Scientist: The target is a DUF1934 family protein from Halanaerobiaceae.

Target sequence: MSRKIELTIKSCQKYPDDGRVEEINSSTEGLIYRKNRLHYLVYNDYSAGLSGVRTTIKIDQACERVLIIRAKPYEYQQTFVNGKKEKGSYQTNYGRIKTAVLTEELKIDLRDKKGSILIDYKLYFNGQYTSRNNLLINWV

Starting minibinder: MEEKDEVVVEVESNDIEILFLKALDIIPRKFDSKYGDLVRIEDLVKIRKGFVLVLVNKDGKRVKVTLDFLKDEDGNRLIDIKIKRLS

Modelled complex:
Amino acid sequence: MSRKIELTIKSCQKYPDDGRVEEINSSTEGLIYRKNRLHYLVYNDYSAGLSGVRTTIKIDQACERVLIIRAKPYEYQQTFVNGKKEKGSYQTNYGRIKTAVLTEELKIDLRDKKGSILIDYKLYFNGQYTSRNNLLINWV
Amino acid sequence: MEEKDEVVVEVESNDIEILFLKALDIIPRKFDSKYGDLVRIEDLVKIRKGFVLVLVNKDGKRVKVTLDFLKDEDGNRLIDIKIKRLS
Repeated sequence: MSRKIELTIKSCQKYPDDGRVEEINSSTEGLIYRKNRLHYLVYNDYSAGLSGVRTTIKIDQACERVLIIRAKPYEYQQTFVNGKKEKGSYQTNYGRIKTAVLTEELKIDLRDKKGSILIDYKLYFNGQYTSRNNLLINWV
Repeated sequence: MEEKDEVVVEVESNDIEILFLKALDIIPRKFDSKYGDLVRIEDLVKIRKGFVLVLVNKDGKRVKVTLDFLKDEDGNRLIDIKIKRLS
């Protein structure tokens, strides 16, 4: 059984190569449900040029783990584990592009009628350090 | 005998991962007819404002692609794609 939610997504990306800072703020409607003791957020992401791509966030609070999955045309999956570096990927016309994230802080707050996820991490794109990111997702 | 081309495309993204993926969608539309059907990334290097790639077409010929992610004076985000044959 799912429940309709309103999500707010805030992202701050700092690029070490030129000191550039990019900020993304968006809000959208989505769904939350439980399955097998996990929480799932499902929404269409209109931020950053993603053009409504279906996005699923799988939340495992007990393991301090979050998985983000995106559908075509921006096929992507990335696991975030508190304090650990995790590999992910994008699927492309030219093959699979490897990503990795080093999660420096992961906070999950799950309440009856609202919740939040905070992920502070370093992004590696094809093995190369690309940005320091802070991702905050809130829902009601 | 070097063949090279450039296109500049406006995009609605400020995320480097998404900019890269959008560039990969643009490349075949703009360049496959001239450089052959590009099917595989052979090399990929991060540079200051983007990436450099070596792509291989179905006949085994290589091209070098330079992607620069830029902003114009009005704040519009651009992908500058330069491509040339490698022998």

Colleague: All structures and binding effects here are computed predictions, with no experimental test behind them.

Scientist: What does V39F/R48I do in the first trial?

Colleague: Predicted affinity is essentially unchanged, so the starting design remains the incumbent. Binder Phe39, like valine, only grazes target Asn93 and Tyr94. Loop position 48 loses its charge and rests against target Asp17 instead of Asp18, while binder Ile41 gains a backbone hydrogen bond with target Tyr94.

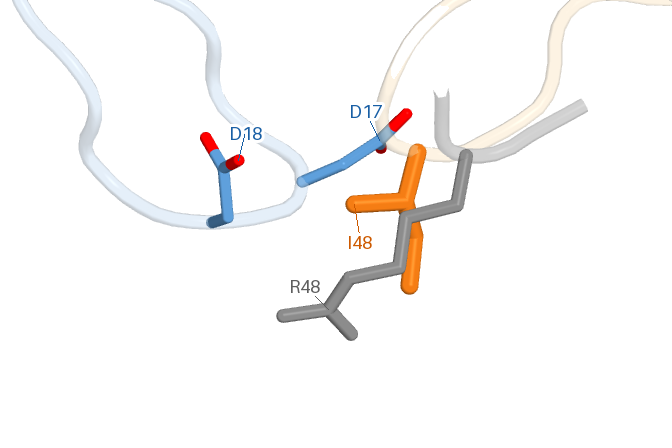
R48I beside target Asp17 and Asp18, with the old side chain gray, the new one orange and target residues blue. Each close-up shows one of several predicted models, with close polar atoms joined by dashes; the discussion ignores those that don't recur across predictions.

Scientist: How about L55I, in strand 3?

Colleague: Predicted affinity holds steady, and leucine stays. Both isomers lie against target Tyr94, so moving the branch point seems to matter little.

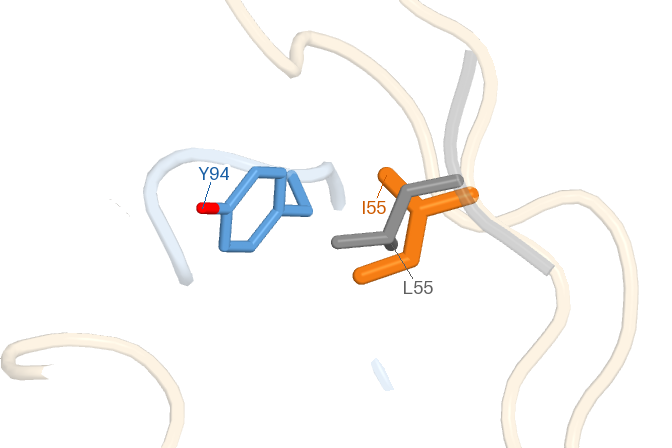
L55I next to target Tyr94.

Scientist: What comes of the loop mutation K49R?

Colleague: It leaves predicted affinity about level and is not kept. The binder's lysine hardly reaches target Asp18, whereas arginine forms a salt bridge with it. Arginine also approaches target Arg20, and that repulsion may cancel the attraction.

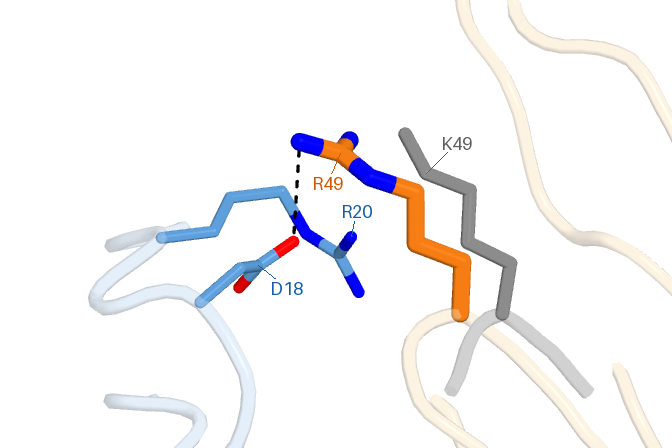
K49R with target Asp18 and Arg20.

Scientist: And K22V, in helix 1?

Colleague: Predicted affinity falls, so the incumbent stands. Binder Lys22 lies against target Gly49 and hydrogen-bonds to its backbone and to target Tyr74. Valine is short and has no side-chain donor, leaving only a glancing contact with Tyr74. Losing those bonds probably explains the drop.

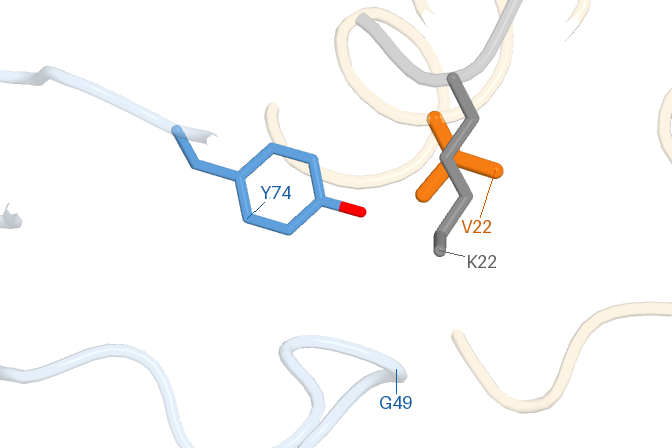
K22V near target Gly49 and Tyr74.

Scientist: What happens with S13F/D15Q, just ahead of that helix?

Colleague: Predicted affinity hardly moves, and neither is adopted. Binder Phe13 exchanges serine's hydrogen bond to the target Ala48 backbone for packing against Gly49. Binder Gln15 loses aspartate's bond to target Gln13, but binder Ile16 and Glu17 bond to that residue instead, perhaps compensating.

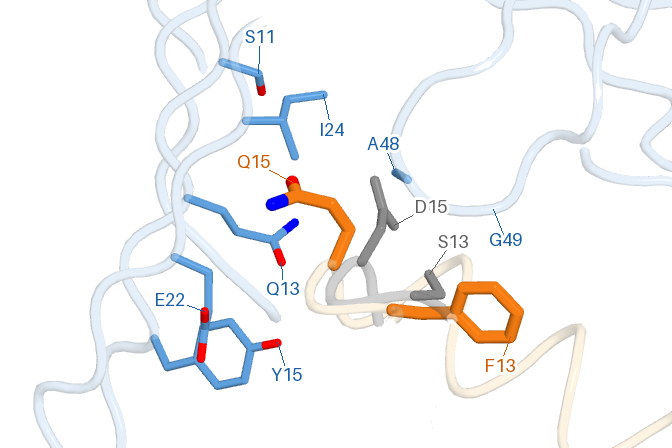
S13F/D15Q among target residues including Gln13, Ala48 and Gly49.

Scientist: How does E12H/R77V fare?

Colleague: There is no real change in predicted affinity, and the incumbent stays. Binder loop position 12 loses its backbone hydrogen bond with target Gly49, and Val77 in strand 5 cannot keep arginine's salt bridge to target Glu22. Binder Lys71 pairs with Glu22 instead, which may make Arg77 dispensable.

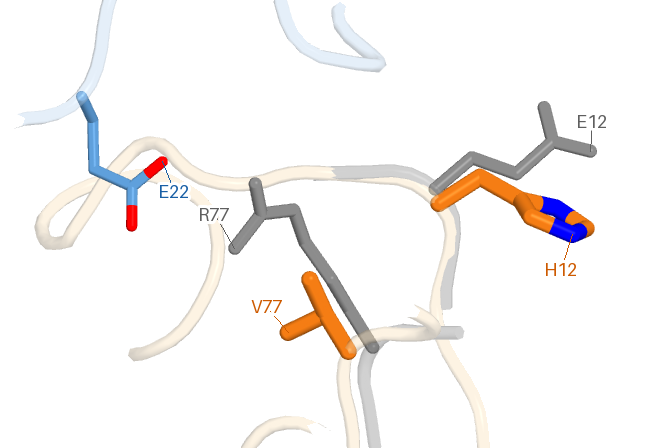
E12H/R77V with target Glu22.

Scientist: What about L55M?

Colleague: Predicted affinity rises, making this the new incumbent. Methionine sits against target Tyr94 as leucine does. Binder Ile41 gains a backbone hydrogen bond with Tyr94, while binder Glu12 loses its bond with target Gly49. A flexible, unbranched chain may fit the ring better than leucine or isoleucine. The Ile41 bond is an incomplete explanation, since it also appears with V39F/R48I.

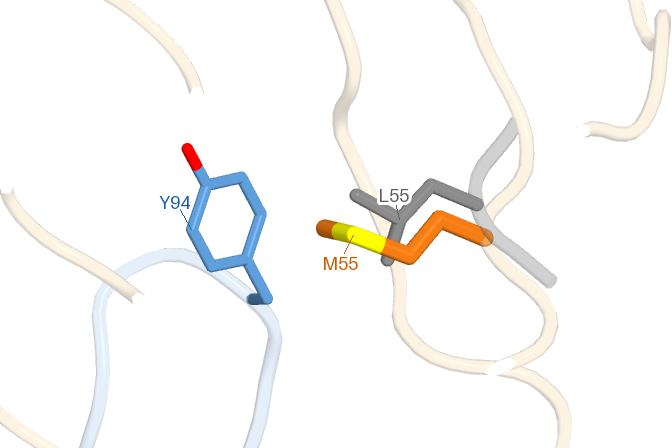
L55M next to target Tyr94.

Scientist: With Met55 in place, what does I16E/L21F do?

Colleague: Predicted affinity decreases, and both helix mutations are dropped. Binder Glu16 gains a salt bridge with target Arg20, but loses isoleucine's packing against Thr130 and sits near the like-charged Asp17. Binder Phe21 keeps leucine's contacts with target Tyr74 and Tyr90 and adds Thr92. Either the charge or the extra bulk could be responsible.

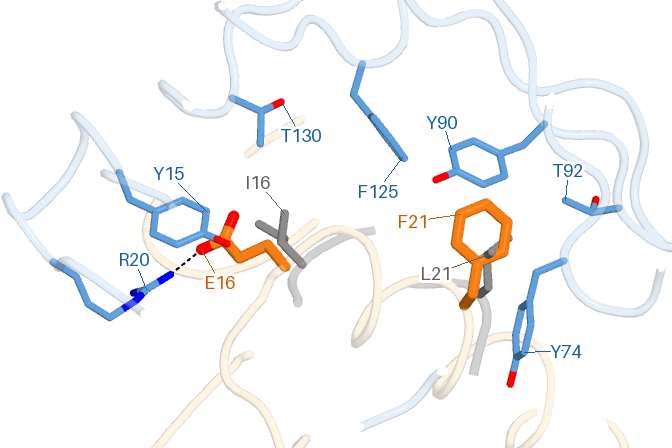
I16E/L21F among target residues including Tyr15, Arg20, Tyr74 and Tyr90.

Scientist: And L44K, in strand 2?

Colleague: Here predicted affinity falls, so leucine remains. Binder Leu44 contacts target Phe125 and Asn126, with backbone hydrogen bonds to Asn126 and Gln128. Lysine keeps Asn126 and reaches target Ile97, but loses Phe125 and Gln128, and binder Ile41 loses its bond to target Tyr94. A hydrophobic side chain seems better suited beside the Phe125 ring.

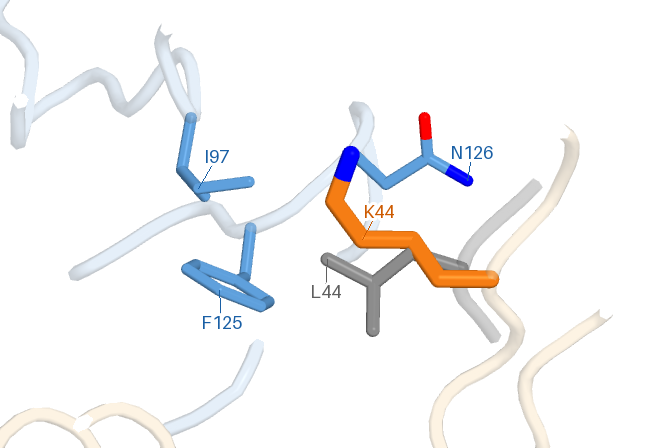
L44K with target Ile97, Phe125 and Asn126.

Scientist: What follows from S13T/M55L?

Colleague: Predicted affinity decreases, leaving the incumbent in place. Binder Thr13 touches target Ala48 without serine's hydrogen bond, and Leu55 still meets target Tyr94. Undoing the favorable L55M probably contributes, while threonine's share is unclear.

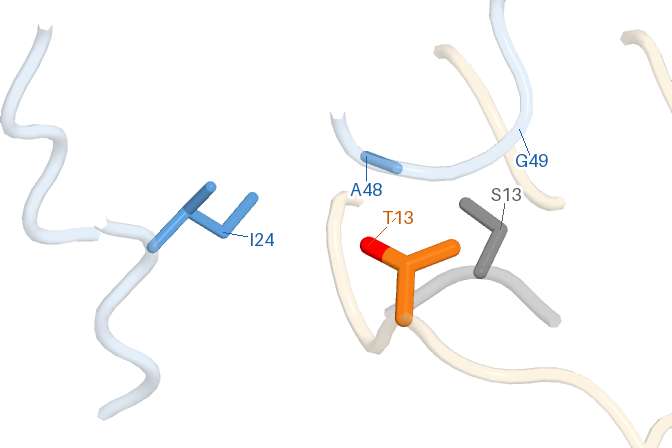
S13T near target Ile24, Ala48 and Gly49.

Scientist: How does E12H/R48S compare?

Colleague: Predicted affinity is much the same, so neither carries forward. Binder position 12 only skims the target with either residue. Ser48 still touches target Asp17, but loses arginine's hydrogen bond to that backbone and its contact with Asp18, suggesting these are expendable.

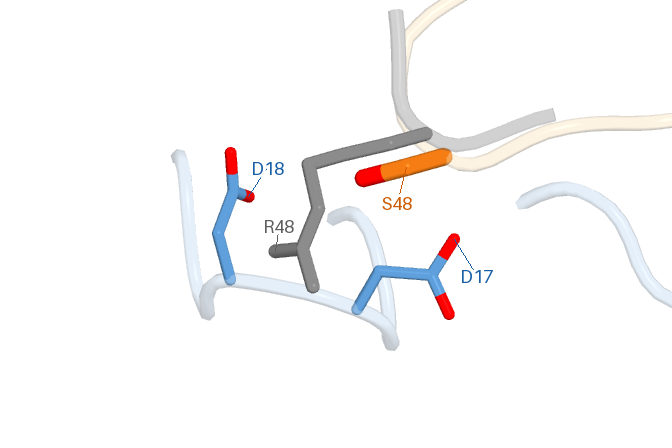
R48S beside target Asp17 and Asp18.

Scientist: What does K22S give?

Colleague: A fall in predicted affinity, so lysine is retained. Serine merely brushes target Ala48, and the bonds to target Gly49 and Tyr74 disappear. Together with K22V, this suggests that the position needs reach as well as a hydrogen-bond donor.

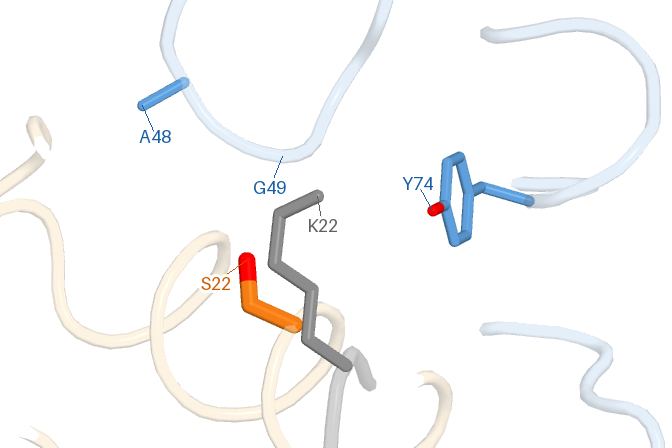
K22S with target Ala48, Gly49 and Tyr74.

Scientist: What about P28R/V45Y?

Colleague: Predicted affinity increases, and both join Met55 in the incumbent. Binder Pro28 scarcely meets target Tyr94, whereas Arg28 lies against Asn93 and Tyr94 and hydrogen-bonds to Tyr94 through its own backbone. Binder Asp32 also gains packing and a hydrogen bond with that tyrosine, so removing proline may let helix 1 settle around it. In strand 2, Tyr45 only grazes target Gln128, as valine does. The contacts point toward position 28, but neither mutation is tried alone.

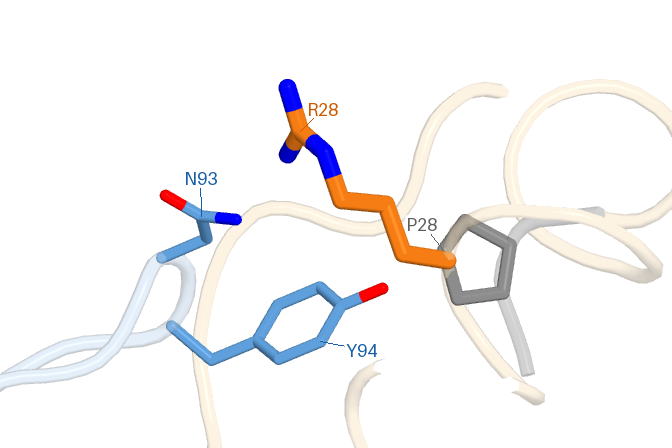
P28R beside target Asn93 and Tyr94.

Scientist: How does S13T/I83V do on that background?

Colleague: Predicted affinity falls, and the pair is discarded. Binder Thr13 preserves serine's hydrogen bond and packing with target Ala48, and position 83 in strand 5 has no lasting target contact either way. Binder Asn14 loses its bond to the target Glu23 backbone, and binder Arg48 its packing against target Asp17, but the contacts do not reveal which mutation is responsible.

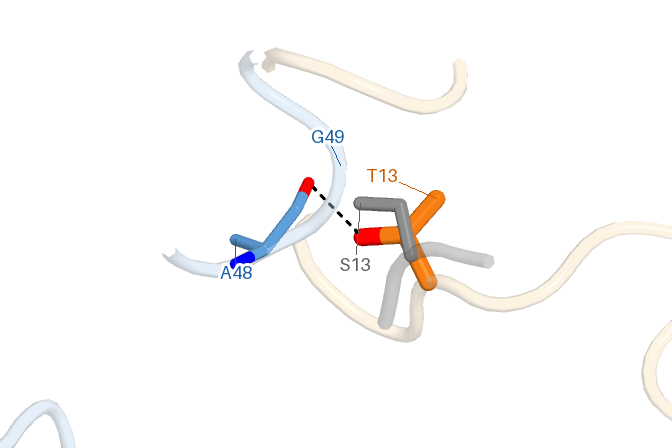
S13T near target Ala48 and Gly49.

Scientist: And E12D/K49R?

Colleague: Predicted affinity stays level, and the incumbent holds. Binder Asp12 turns a marginal contact into a backbone hydrogen bond with target Gly49. Arg49 again pairs with target Asp18 while nearing target Arg20, possibly with the same cancellation.

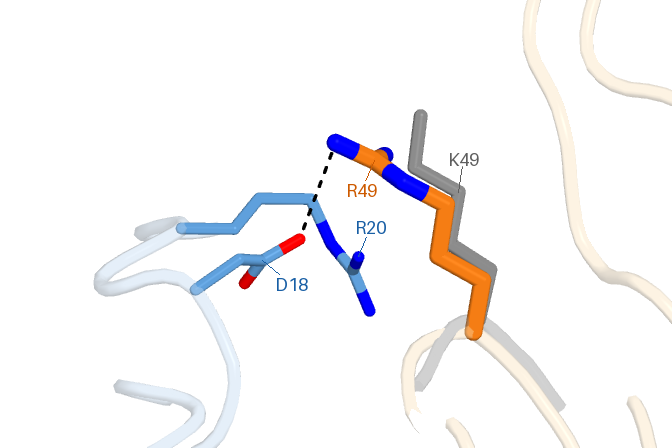
K49R with target Asp18 and Arg20.

Scientist: What does E12D do alone?

Colleague: Predicted affinity is about unchanged, so glutamate stays. The backbone bond with target Gly49 forms again, showing that an extra hydrogen bond need not improve a prediction.

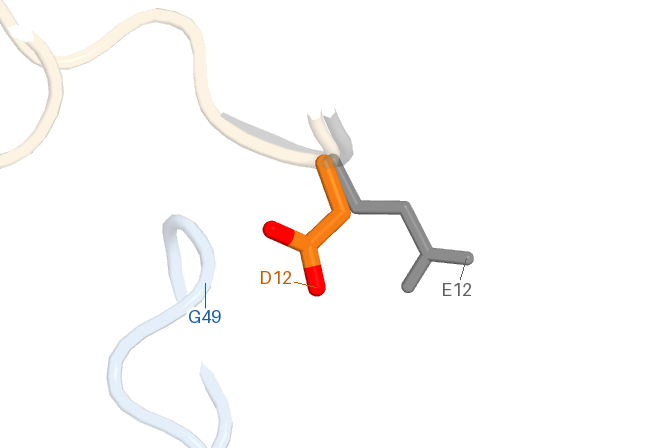
E12D next to target Gly49.

Scientist: What happens with V39A/R48L?

Colleague: Predicted affinity falls sharply, and neither is kept. Binder Ala39 loses valine's light touch on target Asn93 and Tyr94, and Leu48 loses target Asp17 and Asp18. The binder shifts position, and its Ser13 and Asn14 lose hydrogen bonds to target Ala48 and Glu22, respectively. Since other replacements at 48 are tolerated, shrinking Val39 may undermine strand 2, though leucine or the combination could also be the cause.

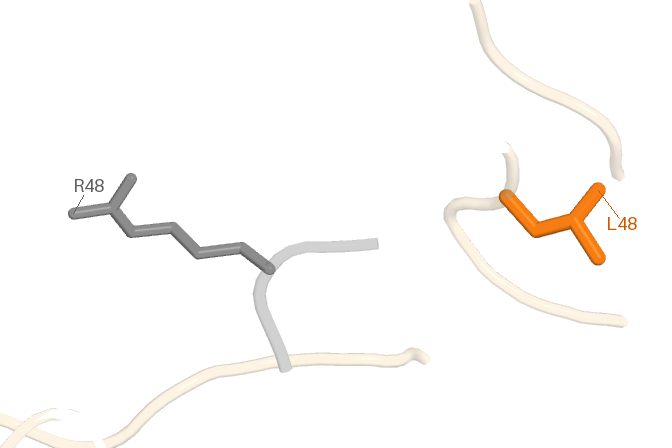
R48L, with the old binder superimposed on the new pose.

Scientist: How about R48Y?

Colleague: Predicted affinity remains comparable, and arginine stays. Tyrosine keeps contact with target Asp17 and hydrogen-bonds to Asp18 instead of the Asp17 backbone. Binder Lys49 gains a salt bridge with Asp18, perhaps covering for the missing charge.

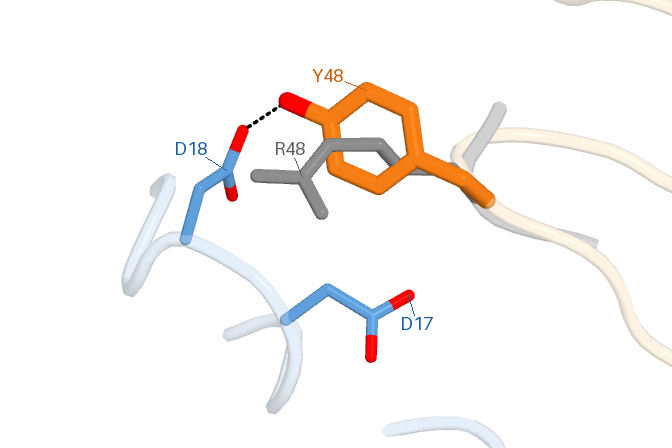
R48Y beside target Asp17 and Asp18.

Scientist: Which design is best overall?

Colleague: The one carrying P28R/V45Y/L55M. Its predicted affinity rises far above that of the start, and its interface is modeled with confidence.

Final sequence: MEEKDEVVVEVESNDIEILFLKALDIIRRKFDSKYGDLVRIEDLYKIRKGFVLVMVNKDGKRVKVTLDFLKDEDGNRLIDIKIKRLS

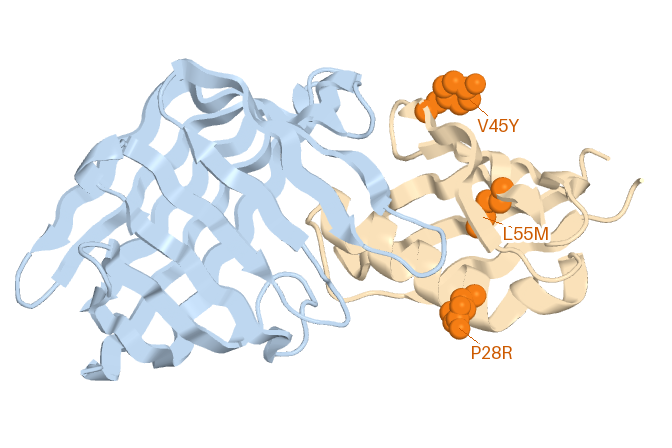
The final complex, with the target pale blue, the binder pale orange and the side chains of P28R/V45Y/L55M as orange spheres.

Scientist: So what does this target want from a binder?

Colleague: The predictions favor surrounding target Tyr94, where both improvements add contacts. That means methionine at binder position 55, with Leu24, Arg28, Asp32 and Ile41 around the same tyrosine, although Arg28 is only assessed together with Tyr45. They also favor a long donor, Lys22, reaching target Gly49 and Tyr74, and hydrophobic Leu44 beside target Phe125.

Binder Ile16, Ile18, Phe20, Leu21 and Phe51 supply further nonpolar packing, while Ser13, Asn14, Asp15, Glu17 and Lys46 make polar contacts, though no trial isolates their contributions. Binder positions 12 and 49 tolerate the mutations tried without benefit, and 48 accepts several side chains.

The predictions argue against short residues at 22 and lysine at 44. They also disfavor I16E/L21F, both pairs containing S13T, and especially V39A/R48L.